Engineer: The site has a leucine on a loop, with the binder gathered around it. What are we looking at?

Analyst: The target is a zinc dependent phospholipase C family protein from Clostridiaceae, possibly one domain of it, paired with an 83-residue minibinder. All structures and binding effects here are predictions, with no binder made or tested.

Engineer: The target sequence is: MNKLLLQKEPAECLVHSFCTSQAVDILKNDQHTILGDNLGKYLRIFNRGNSWSDEGFKNIHHFYHPKTGRGIVGLAGADSQLYMNIDRAQKAFRNSSFEDCFFYLGATLHLIQDVCVPHHALGHLLKGHSEYENWVLENYTSFQVSDGGIYNFSNPMDILQHNAFSAIEYSELVLNPNSKNKIEATKELLGLAQRTSASFLYLIFKEILPFDSFFLQKPSSVII

The starting binder is: MDYFDDLTDKEEKELAKDVKIIMLAVFELDYKNGDPKNFTLEEFKKKVRKELKLQGLYNKKFLKKYIKEAEKGYKEFKKEFEQ

Predicted complex (target, then binder):
């Protein structure tokens, strides 16, 4: 049953699901229409992995400082979780376990999105972390973006690093908020979360899991 | 003025959630990376206090409150992690 220590906040999953859904739309609008159409069929599975990423104690591992490489209190952080989830996705892919593959990619997307939050990049929570995330939950649809994915990353860790650096760049606007500062920071950081989720999906399916030759051909044959 | 001195009830509720995350992280770090036989309640409380201060919590009312809550947390976390 649910123990007190294993309870999590369901609100974070809604914003993560939004970012992943927008990443699919961004791919379509950025001339990657076939990839986006195919990935859109699996949003439910990505979102199962997204929700799993917050179950139990896992969220204490979702912190990553881009200069020090440290998680919160020095615990293993989002970088360690990213490598673990991608390894699991690669193993599932090699075993033709594609539901498990997409599940672990969804869990990885969660981490890429988390480090766009300044508190997750800094590993410092006590000045408004949960309050900021609740405010984002109440406002996230106002920060929708429809294009502008970044398609020149060389590996997934570079995406995590990019997002964590951006979170620190905007951190003063979130940690010392007024209405304008919070909106300005969130426009950049939540927009980045959506866009780099598209970046991750592009990188994974084009370079790391060679789905083009195996998986994505099936949807093309259906279009007839 | 210190961020912690004039919190609303809503803001204090949110602070408590974030303090719990810190306590869980401190416990897991020491439990997994230390010798569990040497991991004591007093060492846990000391590390929690240190981390809360590092994150800017110097308000004595909240420190007293959360160090007392760490005693309950230690028992709950130890039971859960030993399963």

Each candidate changes the reference, meaning the best binder so far. What about Leu24 to Ala, in the first helix?

Analyst: Leu24 rests against the target's Phe57 and Ile60. The change is favored by the calculation and becomes the reference. Alanine keeps only Phe57, which the binder's Lys20 and Phe77 now reach, while Glu80 and Phe81 lose it. The binder's Glu28 also loses a hydrogen bond to target His61. A smaller side chain may let the helices settle better around Phe57.

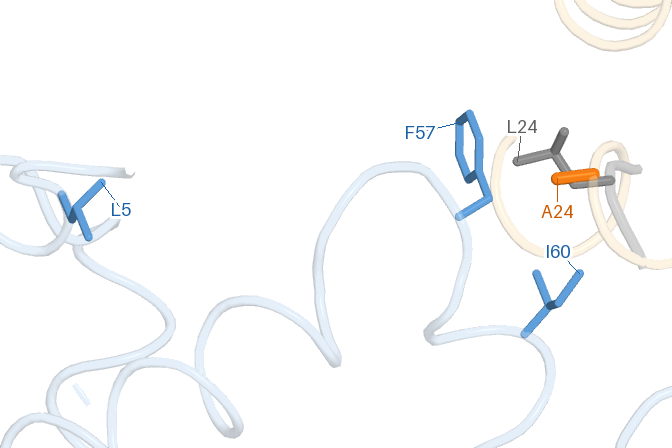
Leu24 to Ala near target Phe57 and Ile60, with the old side chain gray, the new one orange and target residues blue. Here and below, any dashes link polar atoms that lie close in one sampled model; the text follows the consensus of the predictions, so the two can differ.

Engineer: Next, Phe4 to Tyr, Glu14 to Tyr, Ala25 to Val and Glu28 to Trp?

Analyst: On the target, Phe4 touches Leu126 (that loop leucine) and Lys127; Glu14 meets Ser130 and Glu131; Ala25 meets Ile60 and Val73; and Glu28 meets Ile60 and Leu75. Predicted affinity is lower. The other three new residues add contacts, but Tyr4 only grazes target Leu126, and the binder's Leu15 loses it. Poorer coverage of that leucine could matter, though no change is isolated.

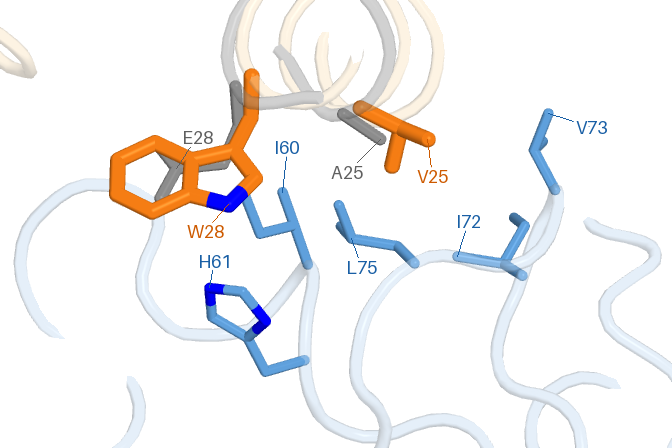
Ala25 to Val and Glu28 to Trp beside target Ile60, His61, Ile72, Val73 and Leu75.

Engineer: And Ala25 to Asn alone?

Analyst: Ala25 faces the target's Ile60 and Val73. This is strongly disfavored by the calculation. Asparagine trades Val73 for Ile72, and the binder's Lys20 and Phe77 leave target Phe57. A larger, polar amide probably fits poorly among these hydrocarbon side chains.

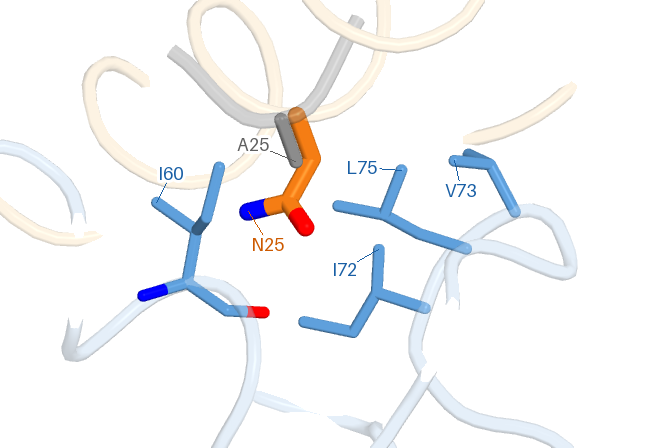
Ala25 to Asn among target Ile60, Ile72, Val73 and Leu75.

Engineer: What does Asp6 to Asn do?

Analyst: Asp6 sits in a binder loop without lasting target contact. Predicted affinity is essentially unchanged, so the reference stays. Asparagine makes no lasting contact either, which suggests the charge here matters little.

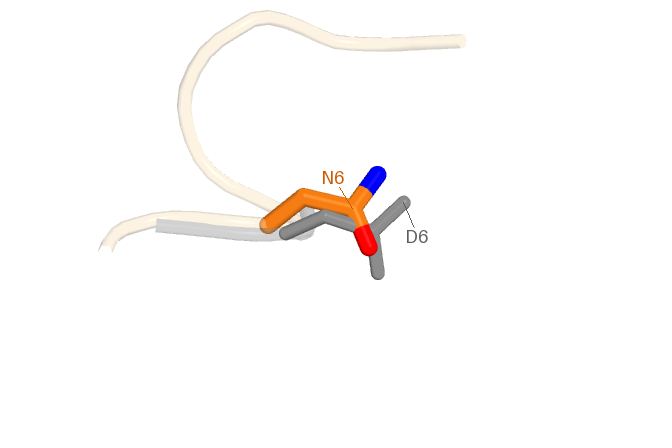
Asp6 to Asn, with no target residue near enough to draw.

Engineer: How about Glu11 to Gln, Glu14 to Phe, Glu28 to Tyr and Gln55 to Glu?

Analyst: Glu11 lies near the target's like-charged Glu131, Glu14 touches Ser130 and Glu131, and Glu28 touches Ile60 and Leu75. Gln55, in the second helix, meets target His124 and Leu126 and hydrogen-bonds to the backbone of Gly123 and Leu125.

The set is expected to enhance affinity, and all four changes join Ala24 in the reference. Gln11 hydrogen-bonds to target Glu131, Phe14 adds Asn134, and Tyr28 adds His61. Glu55 bonds to the backbone of Leu125 and Leu126, and the binder's Glu80 and Phe81 regain target Phe57. Relieved repulsion, broader aromatic packing and a carboxylate accepting backbone hydrogen bonds could each contribute, but their shares are unknown.

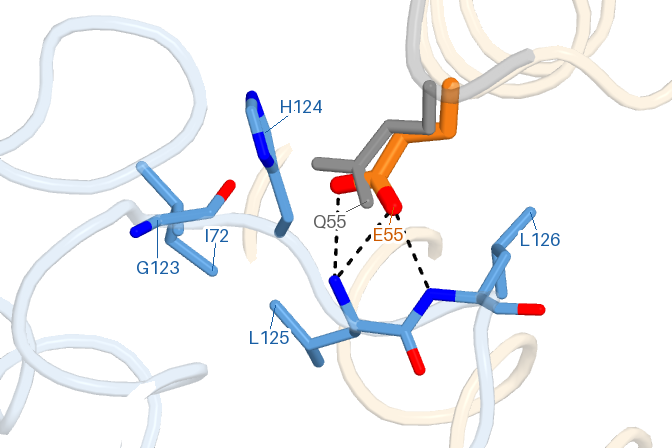
Gln55 to Glu beside target Ile72 and the Gly123 to Leu126 loop.

Engineer: What happens with Ala25 to Leu?

Analyst: Ala25 now nestles against target Ile60, Ile72 and Val73. The calculation heavily disfavors the change. Leucine loses Ile60, the binder shifts, and its Phe4 and Gln11 leave target Leu126 and Glu131, respectively. Since asparagine also fares badly, the space seems too tight for either, regardless of polarity.

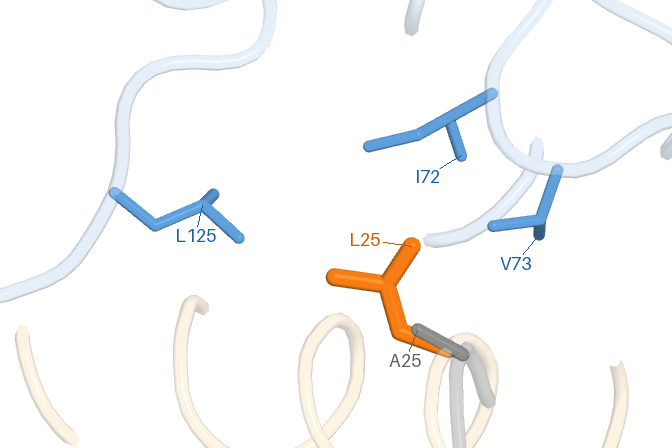
Ala25 to Leu, overlaid near target Ile72, Val73 and Leu125.

Engineer: Take Tyr3 to Met, Asp18 to Met, Leu29 to Phe and Glu80 to Asp.

Analyst: Tyr3 touches target Lys127, Leu29 touches Val73 and Leu75, and Glu80 touches Phe57. Asp18 lies against target Leu125 and hydrogen-bonds to His129 and to both the side chain and backbone of Ser130. Predicted affinity is much lower, and the binder cannot be placed reliably. Methionine cannot reproduce that polar network, but it is only one suspect of four.

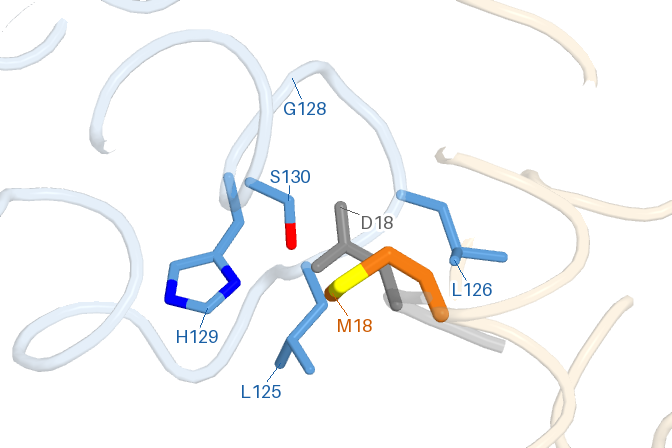
Asp18 to Met, overlaid near target Leu125, His129 and Ser130.

Engineer: And Asp18 to Thr by itself?

Analyst: Asp18 supplies those bonds to target His129 and Ser130. Replacing it is computed to be highly unfavorable, leaving the binding arrangement uncertain. A short, neutral hydroxyl probably cannot replace a carboxylate that accepts several hydrogen bonds at once.

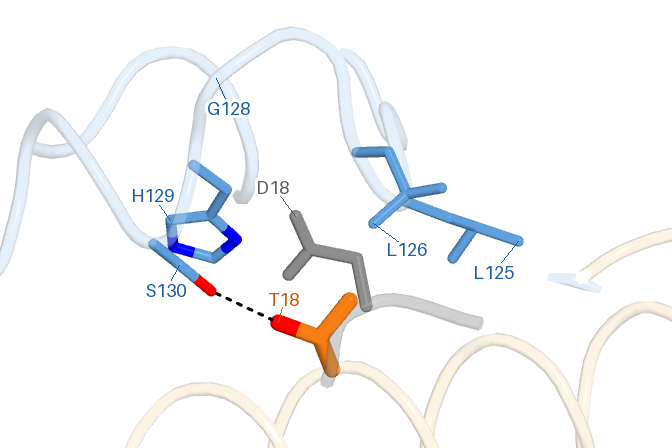
Asp18 to Thr near target Leu125, His129 and Ser130.

Engineer: What of Phe14 to His, Asn33 to Gln, Glu51 to Asp and Glu80 to Ala?

Analyst: Phe14 covers target Ser130, Glu131 and Asn134, Glu51 touches Val73, and Glu80 touches Phe57. Asn33 has no regular partner. Together they are expected to reduce affinity sharply. His14 keeps the same neighbors and Gln33 brushes target Leu75, but Asp51 scarcely reaches Val73 and Ala80 loses Phe57. The binder's Gln11 also loses its hydrogen bond. Several small losses may add up.

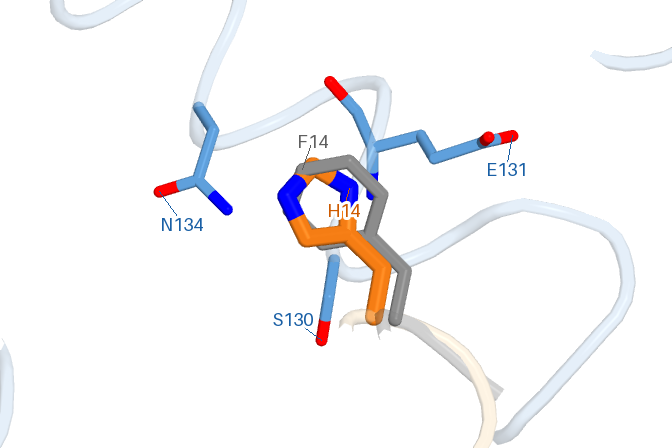
Phe14 to His beside target Ser130, Glu131 and Asn134.

Engineer: Consider Phe14 to Leu, Lys17 to Ile, Asp18 to Glu and Leu57 to Pro.

Analyst: The first three all meet target Ser130, while the binder's loop residue Leu57 touches target Leu126. Predicted affinity is far lower, with no dependable placement. Glutamate keeps the charge at position 18 but may overreach its partners; the other changes could also be responsible.

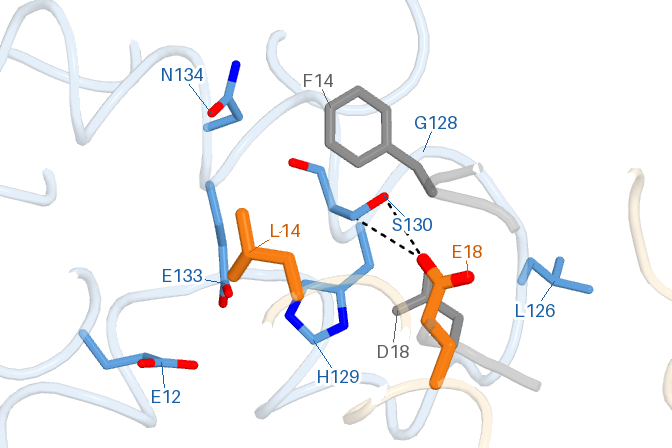
Asp18 to Glu and Phe14 to Leu near target His129, Ser130 and Asn134.

Engineer: Then Gln11 to His, Asp18 to Ala, Glu55 to Phe and Glu76 to Asp?

Analyst: Gln11, Asp18 and Glu55 hydrogen-bond to target Glu131, His129 and Ser130, and the loop backbone, respectively. Glu76 only skims target Phe57. The combination is computed to be very unfavorable, and no trustworthy complex emerges. Alanine and phenylalanine side chains cannot hydrogen-bond, so two anchors probably go at once.

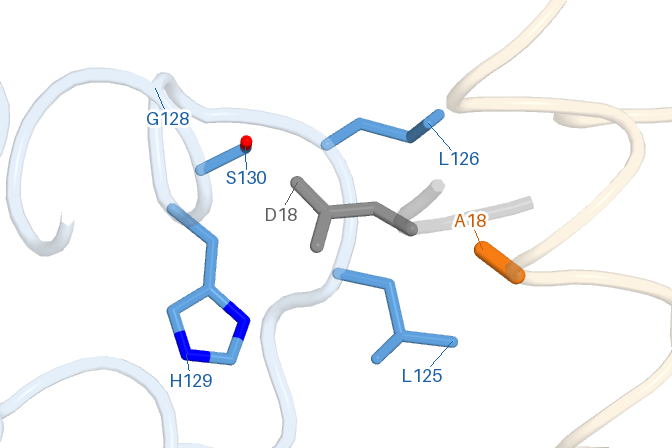
Asp18 to Ala near target Leu125, His129 and Ser130.

Engineer: How do Val19 to Gln, Ile22 to Thr, Glu55 to Asp and Glu80 to Phe fare?

Analyst: Val19 grazes target Leu126, Ile22 presses against it, Glu55 binds its backbone, and Glu80 meets Phe57. The calculation strongly disfavors this candidate, whose position is unresolved. Polar residues may suit the leucine's surroundings poorly, and aspartate may fall short of the backbone, though neither effect is isolated.

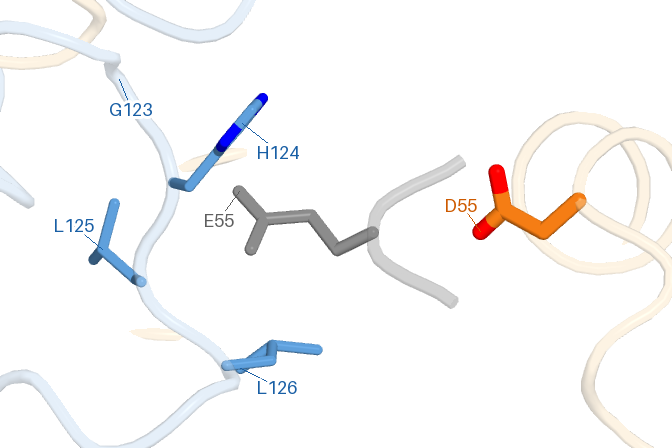
Glu55 to Asp, overlaid beside the target's Gly123 to Leu126 loop.

Engineer: What about Val19 to Ala, Ala25 to Gly, Phe77 to Trp and Glu80 to Ala?

Analyst: Val19 borders target Leu126, Ala25 fits against Ile60, Ile72 and Val73, and the third helix's Phe77 and Glu80 flank Phe57. A large drop in affinity is expected, without a reliable docking position. Glycine may loosen the helix and leave a gap, or tryptophan may crowd target Phe57.

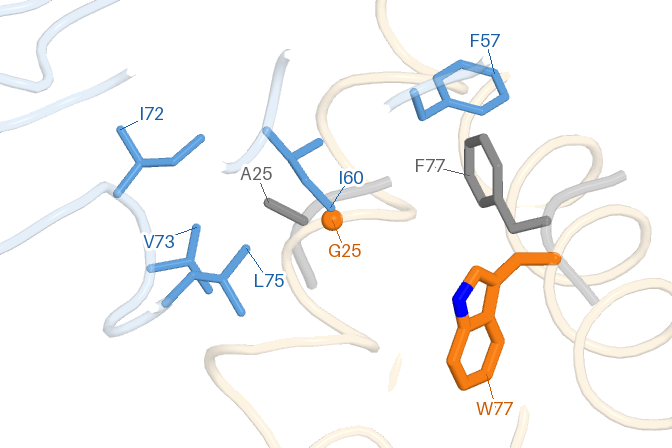
Ala25 to Gly and Phe77 to Trp, overlaid near target Phe57, Ile60 and Val73.

Engineer: And Glu51 to Arg?

Analyst: Glu51 leans on target Val73. With arginine, predicted affinity is much lower. That contact disappears and the binder shifts, pulling its Phe4 off target Leu126 and its Gln11 off Glu131. The contacts do not explain why this substitution moves so much.

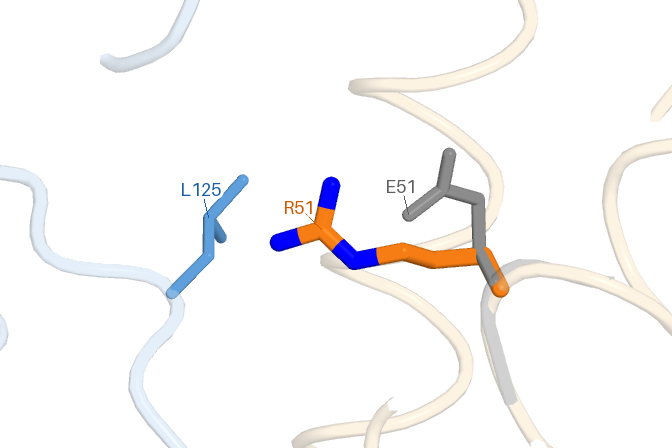
Glu51 to Arg, overlaid near target Leu125.

Engineer: What does Glu55 to Phe do alone?

Analyst: Glu55 touches target His124 and hydrogen-bonds to the backbone of Leu125 and Leu126. The swap is computed to be severely unfavorable, with no convincing placement. Glutamine and glutamate both bond to this loop, whereas a bulky ring probably leaves its backbone unpartnered.

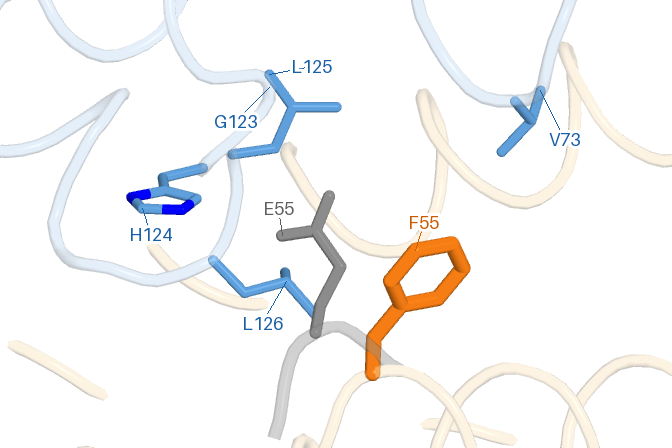
Glu55 to Phe near target Val73 and the Gly123 to Leu126 loop.

Engineer: Which design is best overall?

Analyst: The reference carrying Glu11 to Gln, Glu14 to Phe, Leu24 to Ala, Glu28 to Tyr and Gln55 to Glu. Its predicted affinity is higher than the starting binder's, and its interface is modelled with confidence.

Its sequence is: MDYFDDLTDKQEKFLAKDVKIIMAAVFYLDYKNGDPKNFTLEEFKKKVRKELKLEGLYNKKFLKKYIKEAEKGYKEFKKEFEQ

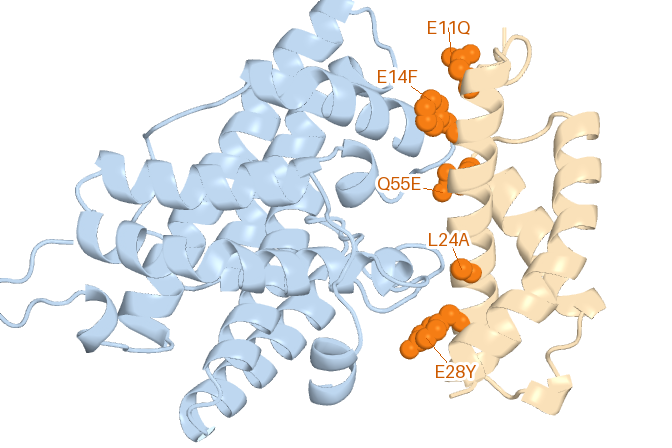
The final complex, with the target pale blue, the binder pale orange and the changed side chains as orange spheres.

Engineer: So what does this target want from a binder?

Analyst: The predictions favor two polar anchors on the binder: Asp18 for target His129 and Ser130, and Glu55 for the loop backbone. Hydrophobic Phe4, Leu15, Ile22 and Leu57 surround target Leu126, while Phe77 and Phe81 meet target Phe57. Alanine suits binder positions 24 and 25. Neutral Gln11 and aromatic Phe14 and Tyr28 are favored as a group with Glu55. The calculations argue against larger residues at 25, arginine at 51, and losing either anchor's hydrogen bonds.